Engineer: The target is a bacterial Crp/Fnr family transcriptional regulator.

Target sequence: MSISQSVRPPDQKAESESIAAHFGDGMLMNFSKDETIIDGINEPDGVYLIKEGFVKAYSISQAGHANLLLVHEAGELIPLPWALDGAHMTGLYYTAMSDVTVVKSSKDKLRTAMGNNSWLSQEVLKQVVNILTVYTSRIQTLEFRSARGRIIAELLYLADRFGKVRGKEVFIDAPITHQDIADSINMTRETASRALGLLFEEGLVGQEDRFFIILDQAKLHAALS

Starting minibinder: MSDEEEEEFIELRRKDIIELFQLVQEAMRLFLEKFEELAESGGEGDEDDREPFQKFIEEFIDYLPPIFRLILRILRFIQERDEKEER

Modelled complex:
Amino acid sequence: MSISQSVRPPDQKAESESIAAHFGDGMLMNFSKDETIIDGINEPDGVYLIKEGFVKAYSISQAGHANLLLVHEAGELIPLPWALDGAHMTGLYYTAMSDVTVVKSSKDKLRTAMGNNSWLSQEVLKQVVNILTVYTSRIQTLEFRSARGRIIAELLYLADRFGKVRGKEVFIDAPITHQDIADSINMTRETASRALGLLFEEGLVGQEDRFFIILDQAKLHAALS
Amino acid sequence: MSDEEEEEFIELRRKDIIELFQLVQEAMRLFLEKFEELAESGGEGDEDDREPFQKFIEEFIDYLPPIFRLILRILRFIQERDEKEER
């Protein structure tokens, strides 16, 4: 899967080495782009394994602006911070960025399965560590004071997560909009779009069918100065 | 976190806060590497070897929620600062 791939011979371990195997009889649900999967106001009603599509996780400031924290893909569990918390943890919204298929289960079933399966416990823990890494990276990105610096850092991060090399270019294979970029860097859509436009004019970044493309990764990285 | 604790936290320098979270992240990475090491040496063995591994996972999980809450509060403070500077 896209988060982590291990080379293993096909055998009985393949079933126990799949998060999906532990969600076998969970409730299959489908969401359209922009539909809310988990409402940040109420306590989550379960734990979801993403089977297909992309989901953004964000919080909303007192002023009503979104702060995009993470883009989740197939194979990932949401909401993990809540699922692992013995106490109430709300305030995060999860919204479909594309058509999304999930399998819903319960917090208790996940915890019980983790207690009975060391591979599952390790995989869940790896996803949790990844979330912490992303949150820390976002703090570092916001140290850049300009939209240019923040956008370059964000695009390089997205390329690391979702990038597919195409010759000299890196295609970011996730449906990231200009508004999503703005929300991730704490700036208005107008400011983000203007800065992106300059990067387009410089030949550092492009866009194809609404997907961002890094035209020269070494030059883009050097532009952070 | 109380209002007084929140105000004291805002007085902390951003550089110091980031360094603190980088240290926490590194500690967690090292724990995960140790988890994989323990699982390889004892995870496929007898039931006796699995109990210490499961206990370690359970203890580790209990530390995670406060860390997530702190990080999210820091990100919110940064967002609110940026919104004021834009306005």
């Amino acid at each position: 899967m896209s988060i982590s791939q291990s080379v293993r011979p096909p055998d009985q371990k393949a079933e126990s080495e799949s998060i999906a195997a532990h969600f076998g009889d969970g409730m299959l649900m489908n969401f359209s782009k922009d539909e809310t999967i988990i409402d940040g106001i109420n306590e989550p009603d379960g734990v979801y394994l993403i089977k297909e599509g992309f989901v953004k996780a964000y919080s909303i400031s007192q002023a009503g602006h979104a702060n995009l924290l993470l883009v989740h893909e197939a194979g990932e569990l949401i909401p993990l911070p809540w699922a692992l918390d013995g106490a109430h943890m709300t305030g995060l919204y999860y919204t479909a960025m594309s058509d999304v298929t999930v399998v819903k289960s319960s917090k208790d079933k996940l915890r019980t399965a983790m207690g009975n399966n060391s591979w599952l416990s390790q995989e869940v823990l790896k996803q949790v560590v990844n979330i912490l890494t992303v949150y820390t990276s976002r703090i570092q990105t916001l140290e850049f004071r300009s939209a240019r610096g923040r956008i370059i850092a964000e695009l390089l991060y997205l390329a690391d997560r979702f990038g597919k090399v195409r010759g000299k270019e890196v295609f970011i294979d996730a449906p990231i909009t200009h508004q999503d970029i703005a929300d991730s860097i704490n700036m208005t859509r107008e400011t983000a779009s203007r800065a992106l436009g300059l990067l387009f004019e410089e030949g550092l970044v492009g866009q194809e069918d609404r997907f961002f493309i890094i035209l020269d990764q070494a030059k883009l990285h050097a532009a952070l100065s | 976190m109380s209002d007084e604790e929140e105000e004291e936290f805002i007085e902390l320098r951003r550089k110091d806060i980031i360094e603190l979270f980088q240290l926490v992240q590194e500690a967690m990475r090292l724990f995960l590497e140790k988890f994989e090491e323990l699982a390889e040496s004892g995870g496929e063995g007898d039931e006796d070897d699995r109990e210490p591994f499961q206990k370690f996972i359970e203890e580790f999980i209990d530390y995670l929620p406060p860390i997530f809450r702190l990080i999210l509060r820091i990100l919110r403070f940064i967002q609110e600062r940026d919104e004021k500077e834009e306005r």

Analyst: All structures and binding effects here are predicted by computation, not measured.

Engineer: Does the L75Q/I78T/E80Q mutant retain less affinity than the starting baseline?

Analyst: Yes, far less is predicted. In the binder's second helix, Leu75 lies against target Tyr135, Arg138 and Ile139, and Ile78 against Leu142, while Glu80 has no stable partner. The mutant has no reliable placement, possibly because polar side chains suit that largely hydrophobic patch poorly.

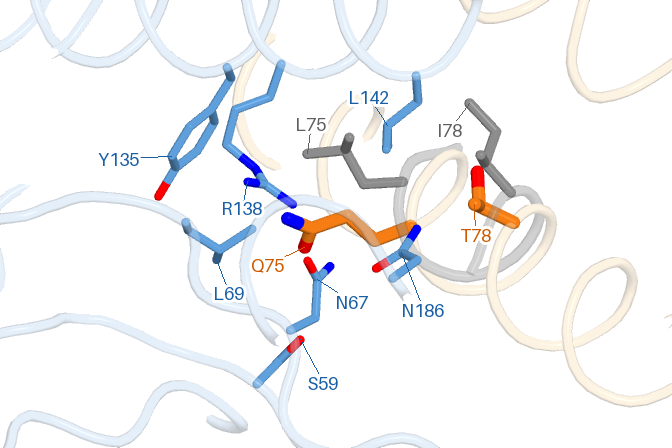
L75Q/I78T overlaid on the earlier pose near target Tyr135 and Leu142, with old side chains gray, new ones orange and target residues blue. These views use one predicted model apiece and draw its polar contacts as dashes; some don't hold up in repeat predictions, and the text doesn't count them.

Engineer: Is Q54Y/P65K/I71F favourable for binding?

Analyst: It is predicted to be neutral. Along the second helix, Tyr54 extends glutamine's contact with target Gly115 through to Ser118, Lys65 adds a hydrogen bond to the target's Leu84 backbone, and Phe71 reaches beyond target Tyr135 to Thr136 and Ile139. The extra contacts bring no evident benefit.

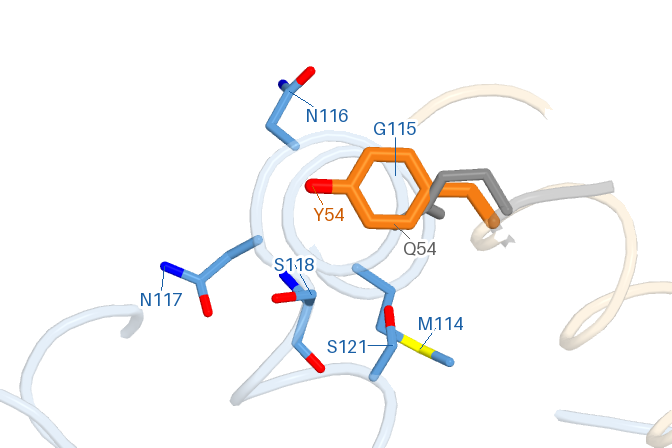
Q54Y beside target Gly115, Asn116 and Ser118.

Engineer: Which binds more tightly, L75V/Q79N/R81E or the baseline?

Analyst: The baseline, by a wide predicted margin. Its Gln79 hydrogen-bonds to the target's His65 backbone, and its Arg81 sits near target Arg145 and Arg150. Glutamate should relieve that repulsion, yet the mutant cannot be placed with confidence. Shortening both Leu75 and Gln79 may remove too much support.

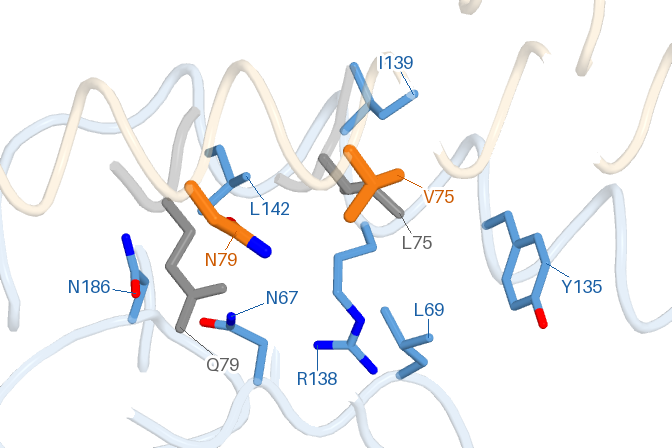
Q79N and L75V near target Asn67, Tyr135 and Asn186.

Engineer: Does L64F/E80D gain affinity?

Analyst: No, predicted affinity is about unchanged. Midway along the second helix, Leu64 touches target Val128, and phenylalanine also reaches Leu125 and Leu132. Binder Asp80 only grazes target Ser61. The hydrophobic surface seems to accept a ring without rewarding it.

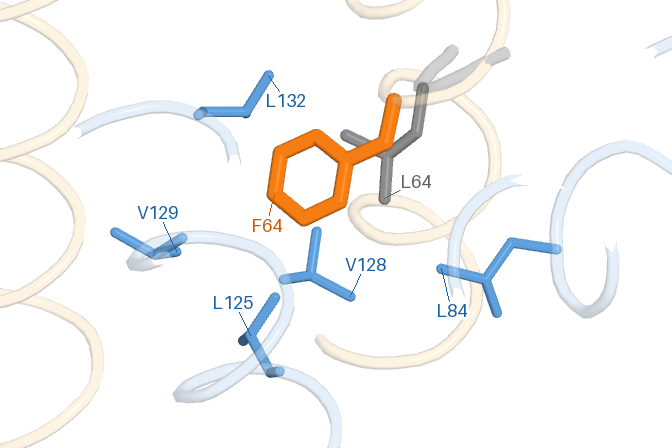
L64F facing target Leu125, Val128 and Leu132.

Engineer: Does M28Y/Q54R/P65L retain less affinity than the baseline?

Analyst: No, it is predicted to hold more, and becomes the baseline. In the first helix, Tyr28 trades methionine's contact with target Leu132 for Lys126 and Val129. Binder Arg54 hydrogen-bonds to the target's Gly115 backbone and Asn116, where glutamine only made contact. Leu65 meets target Gly86 instead of Asp85, and leucine generally suits a helix better than proline. Any of these could contribute.

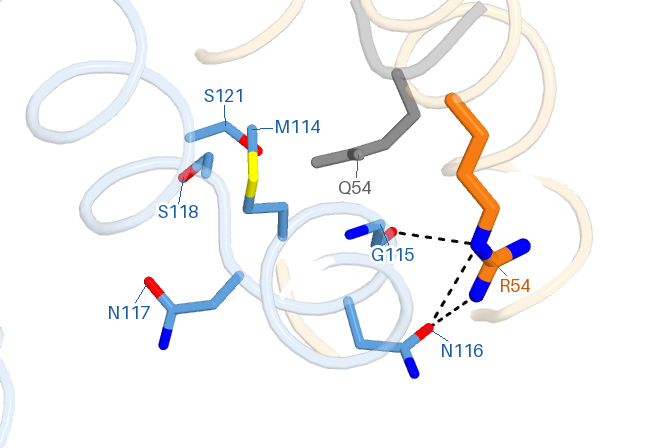
Q54R beside target Gly115 and Asn116.

Engineer: Is R69K/E85L a favourable change?

Analyst: It is neutral in the predictions. In the second helix, Arg69 rests on target His88 and Met89; lysine keeps Met89 and forms a salt bridge with Asp85. Binder Glu85 only brushes target Arg145, so leucine, with no lasting contact, probably gives up little.

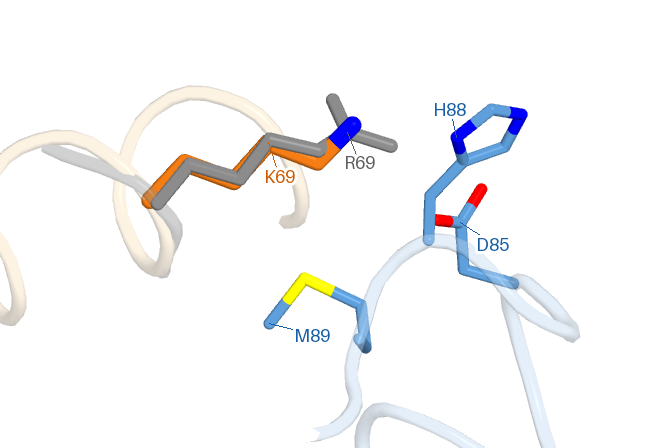
R69K near target Asp85, His88 and Met89.

Engineer: Compare R14L/F21N/F35V with the baseline: which binds more tightly?

Analyst: The mutant is predicted to, so these first-helix substitutions carry forward. Leu14 exchanges arginine's salt bridge with target Glu143 for contact with Gln140. Phe21 simply rests on target Thr136, whereas asparagine hydrogen-bonds to both Thr133 and Thr136, a plausible match for their hydroxyls. Val35 keeps target Gln122 but loses Ser118. The individual contributions remain unresolved.

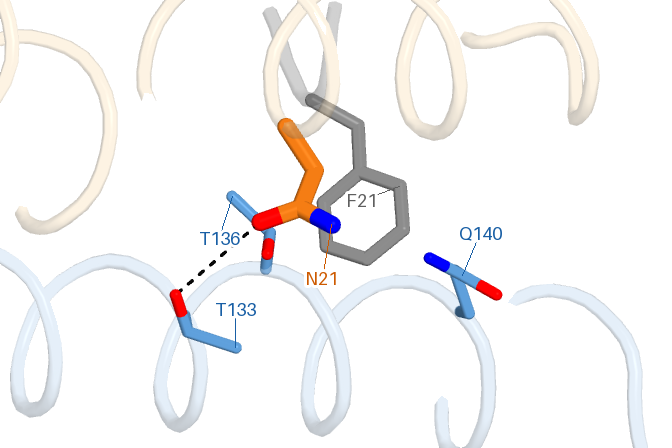
F21N facing target Thr133 and Thr136.

Engineer: Does Y28S/R54N/I67Y gain affinity?

Analyst: No, it reduces predicted affinity, and the binder shifts. Ser28 loses tyrosine's packing and its hydrogen bond to the target's Gln122 backbone. Asn54 still bonds to target Gly115 but swaps Asn116 for Ser121. In the second helix, Tyr67 loses isoleucine's contact with target Leu132. Reduced packing is a plausible cause.

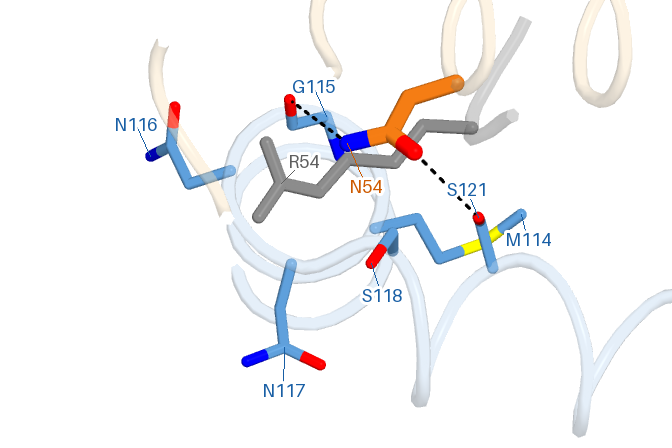
R54N near target Gly115 and Ser121, with the old binder overlaid on the new pose.

Engineer: Does Y28W/F53N/R54T retain less affinity?

Analyst: Yes, much less is predicted, again with a shifted pose. Trp28 keeps only target Val129, without tyrosine's hydrogen bond. In the second helix, Phe53 covers target Gly115 and Ser118, but asparagine just skims Ser118. Thr54 touches target Gly115 without arginine's hydrogen bonds. Together these losses probably loosen this end of the interface.

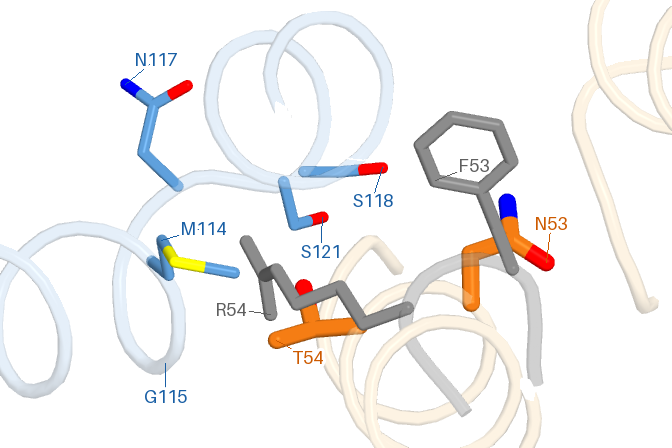
R54T and F53N near target Gly115 and Ser118, with the old binder overlaid on the new pose.

Engineer: Is L12F/L75V favourable?

Analyst: The prediction is neutral. First-helix Leu12 has no steady partner, and phenylalanine hardly reaches target Glu143. Val75 loses target Arg138 but keeps Tyr135 and Ile139. Valine is tolerated here, so the earlier L75V/Q79N/R81E result may reflect its companion substitutions or the older baseline.

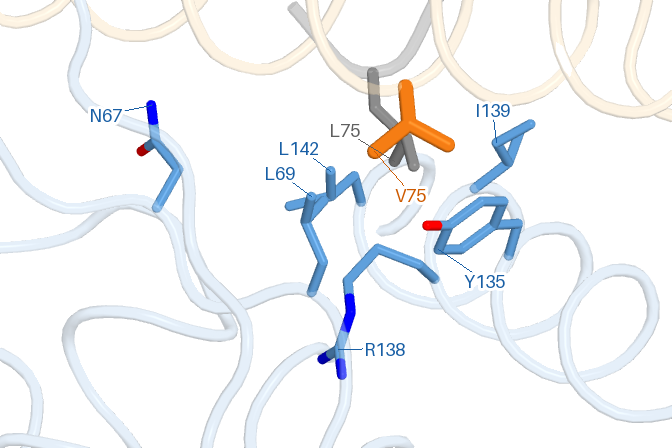
L75V facing target Tyr135, Arg138 and Ile139.

Engineer: Which binds more tightly, Q79M/E86Q or the baseline?

Analyst: Neither; their predicted binding looks equivalent. Met79 keeps target Asn67 and gains Leu142, while losing Asn186 and the hydrogen bond to His65. Packing may compensate for that bond. Near the binder's C-terminus, position 86 makes only glancing contact with either side chain.

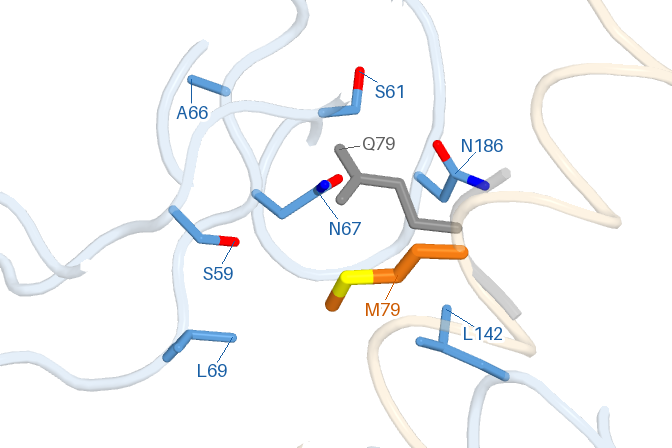
Q79M near target Asn67, Leu142 and Asn186.

Engineer: Does L72Y/D82I gain affinity?

Analyst: Yes, predicted affinity improves, making this the baseline. In the second helix, Leu72 touches only target Tyr135, while tyrosine also reaches Leu69, Met89 and Leu92. Ile82 gives up aspartate's salt bridge with target Arg150 and hydrogen bond to Asn186, but packs against Leu142 and Asn186. Better hydrophobic coverage may explain the gain, though neither substitution appears alone.

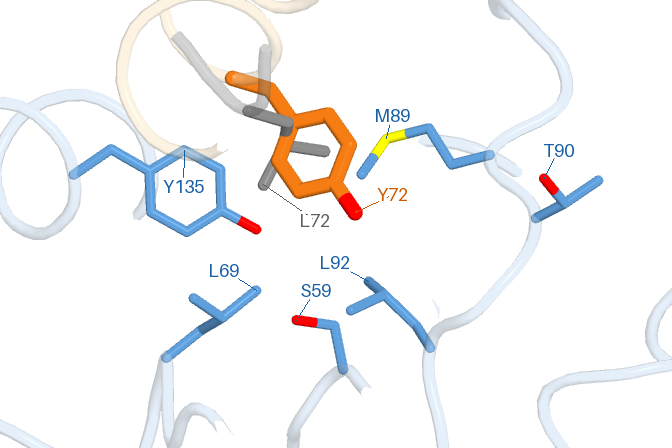
L72Y among target Leu69, Met89, Leu92 and Tyr135.

Engineer: Does E7D/I17M/L75F retain less affinity?

Analyst: Yes, it is predicted to retain less. In the first helix, Asp7 forms a new salt bridge with target Arg145, and Met17 adds Tyr135 to isoleucine's contact with Ile139. Phe75 trades target Arg138 for Leu69. Crowding around target Tyr135 is possible, but the contacts do not clearly explain the loss.

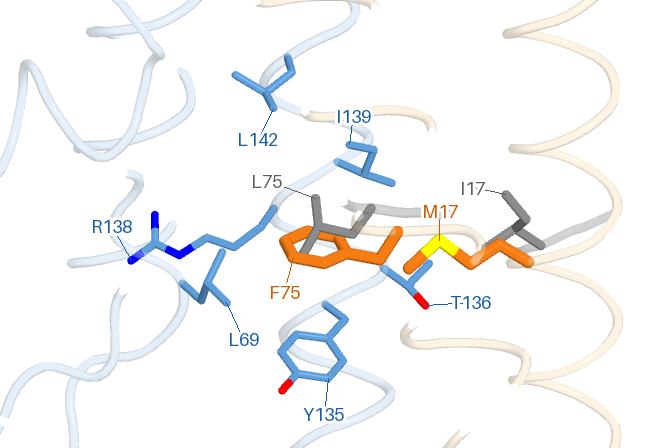
L75F and I17M near target Tyr135 and Ile139.

Engineer: Is F31L/I82E/E86Q favourable?

Analyst: No, it is predicted to be strongly unfavourable. First-helix Phe31 covers target Gln122 and Leu125, which leucine scarcely reaches. Glu82 loses isoleucine's packing on target Leu142, though it bonds to Arg150 and Asn186. Gln86 loses the salt bridge that Glu86 makes with target Arg150 in this baseline. The new polar contacts apparently cannot offset these losses.

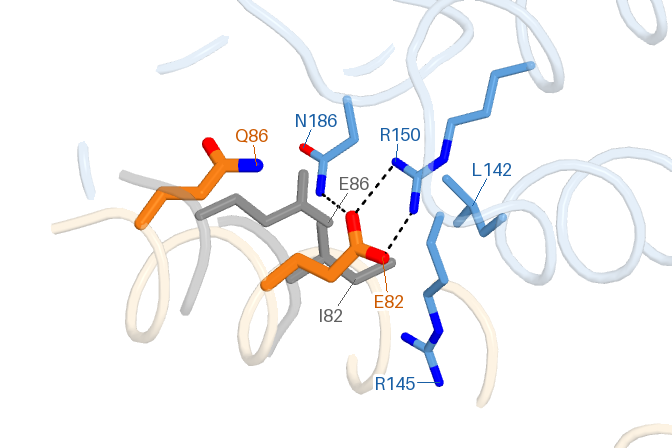
I82E and E86Q near target Leu142, Arg150 and Asn186.

Engineer: Which binds more tightly, L75R/I82L/E83L or the baseline?

Analyst: The baseline, according to the predictions. Arg75 trades target Arg138 for Leu69 and brings charge into a largely hydrophobic patch. Leu82 keeps target Leu142 but loses Asn186. Leu83 touches Asn186 instead of making glutamate's hydrogen bonds to target Ser61 and His65. Each could cost something.

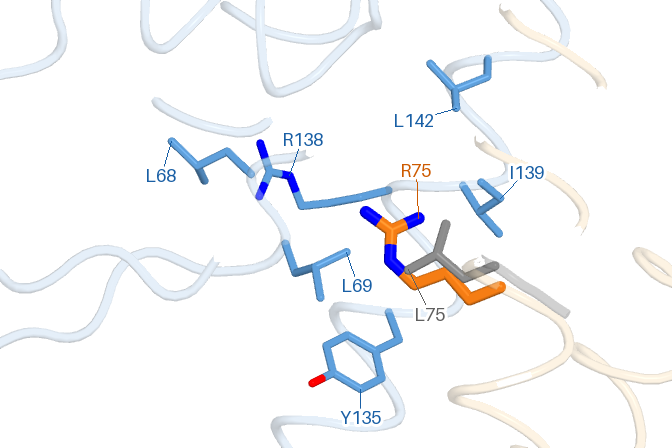
L75R near target Leu69, Tyr135 and Arg138.

Engineer: Which design is best overall?

Analyst: The one combining M28Y/Q54R/P65L, R14L/F21N/F35V and L72Y/D82I. It has a confidently modelled interface and is predicted to bind far better than the start.

Final sequence: MSDEEEEEFIELRLKDIIELNQLVQEAYRLFLEKVEELAESGGEGDEDDREPFRKFIEEFIDYLLPIFRLIYRILRFIQERIEKEER

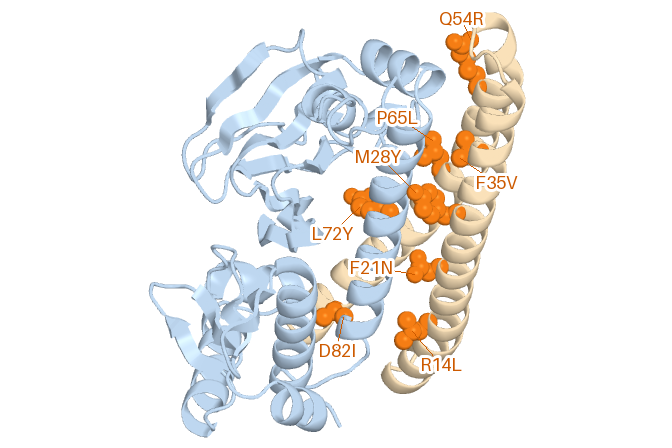
The final complex, with the target pale blue, the binder pale orange and side chains that differ from the start as orange spheres.

Engineer: What does this target want from a binder?

Analyst: The predictions favour broad hydrophobic coverage with well-placed polar contacts, although grouped substitutions leave individual preferences tentative. Binder Tyr28 and Phe31 cover the target helix around Gln122 and Leu125, with Phe53 near Ser118. Phe68 and Tyr72 meet the patch around target Met89 and Tyr135. Leu75, Ile78 and Ile82 continue the packing towards target Ile139 and Leu142.

Among polar contacts, the predictions favour binder Asn21 facing target Thr133, Arg54 at Gly115 and Asn116, Glu83 at Ser61 and His65, and Glu86 at Arg150.

They favour keeping position 75 aliphatic, as leucine or valine, and avoiding glutamine, arginine or phenylalanine there. They also argue against shrinking the rings at 28, 31 and 53, or exchanging packing at 82 for a salt bridge. Extra contacts alone do not reliably improve predicted binding.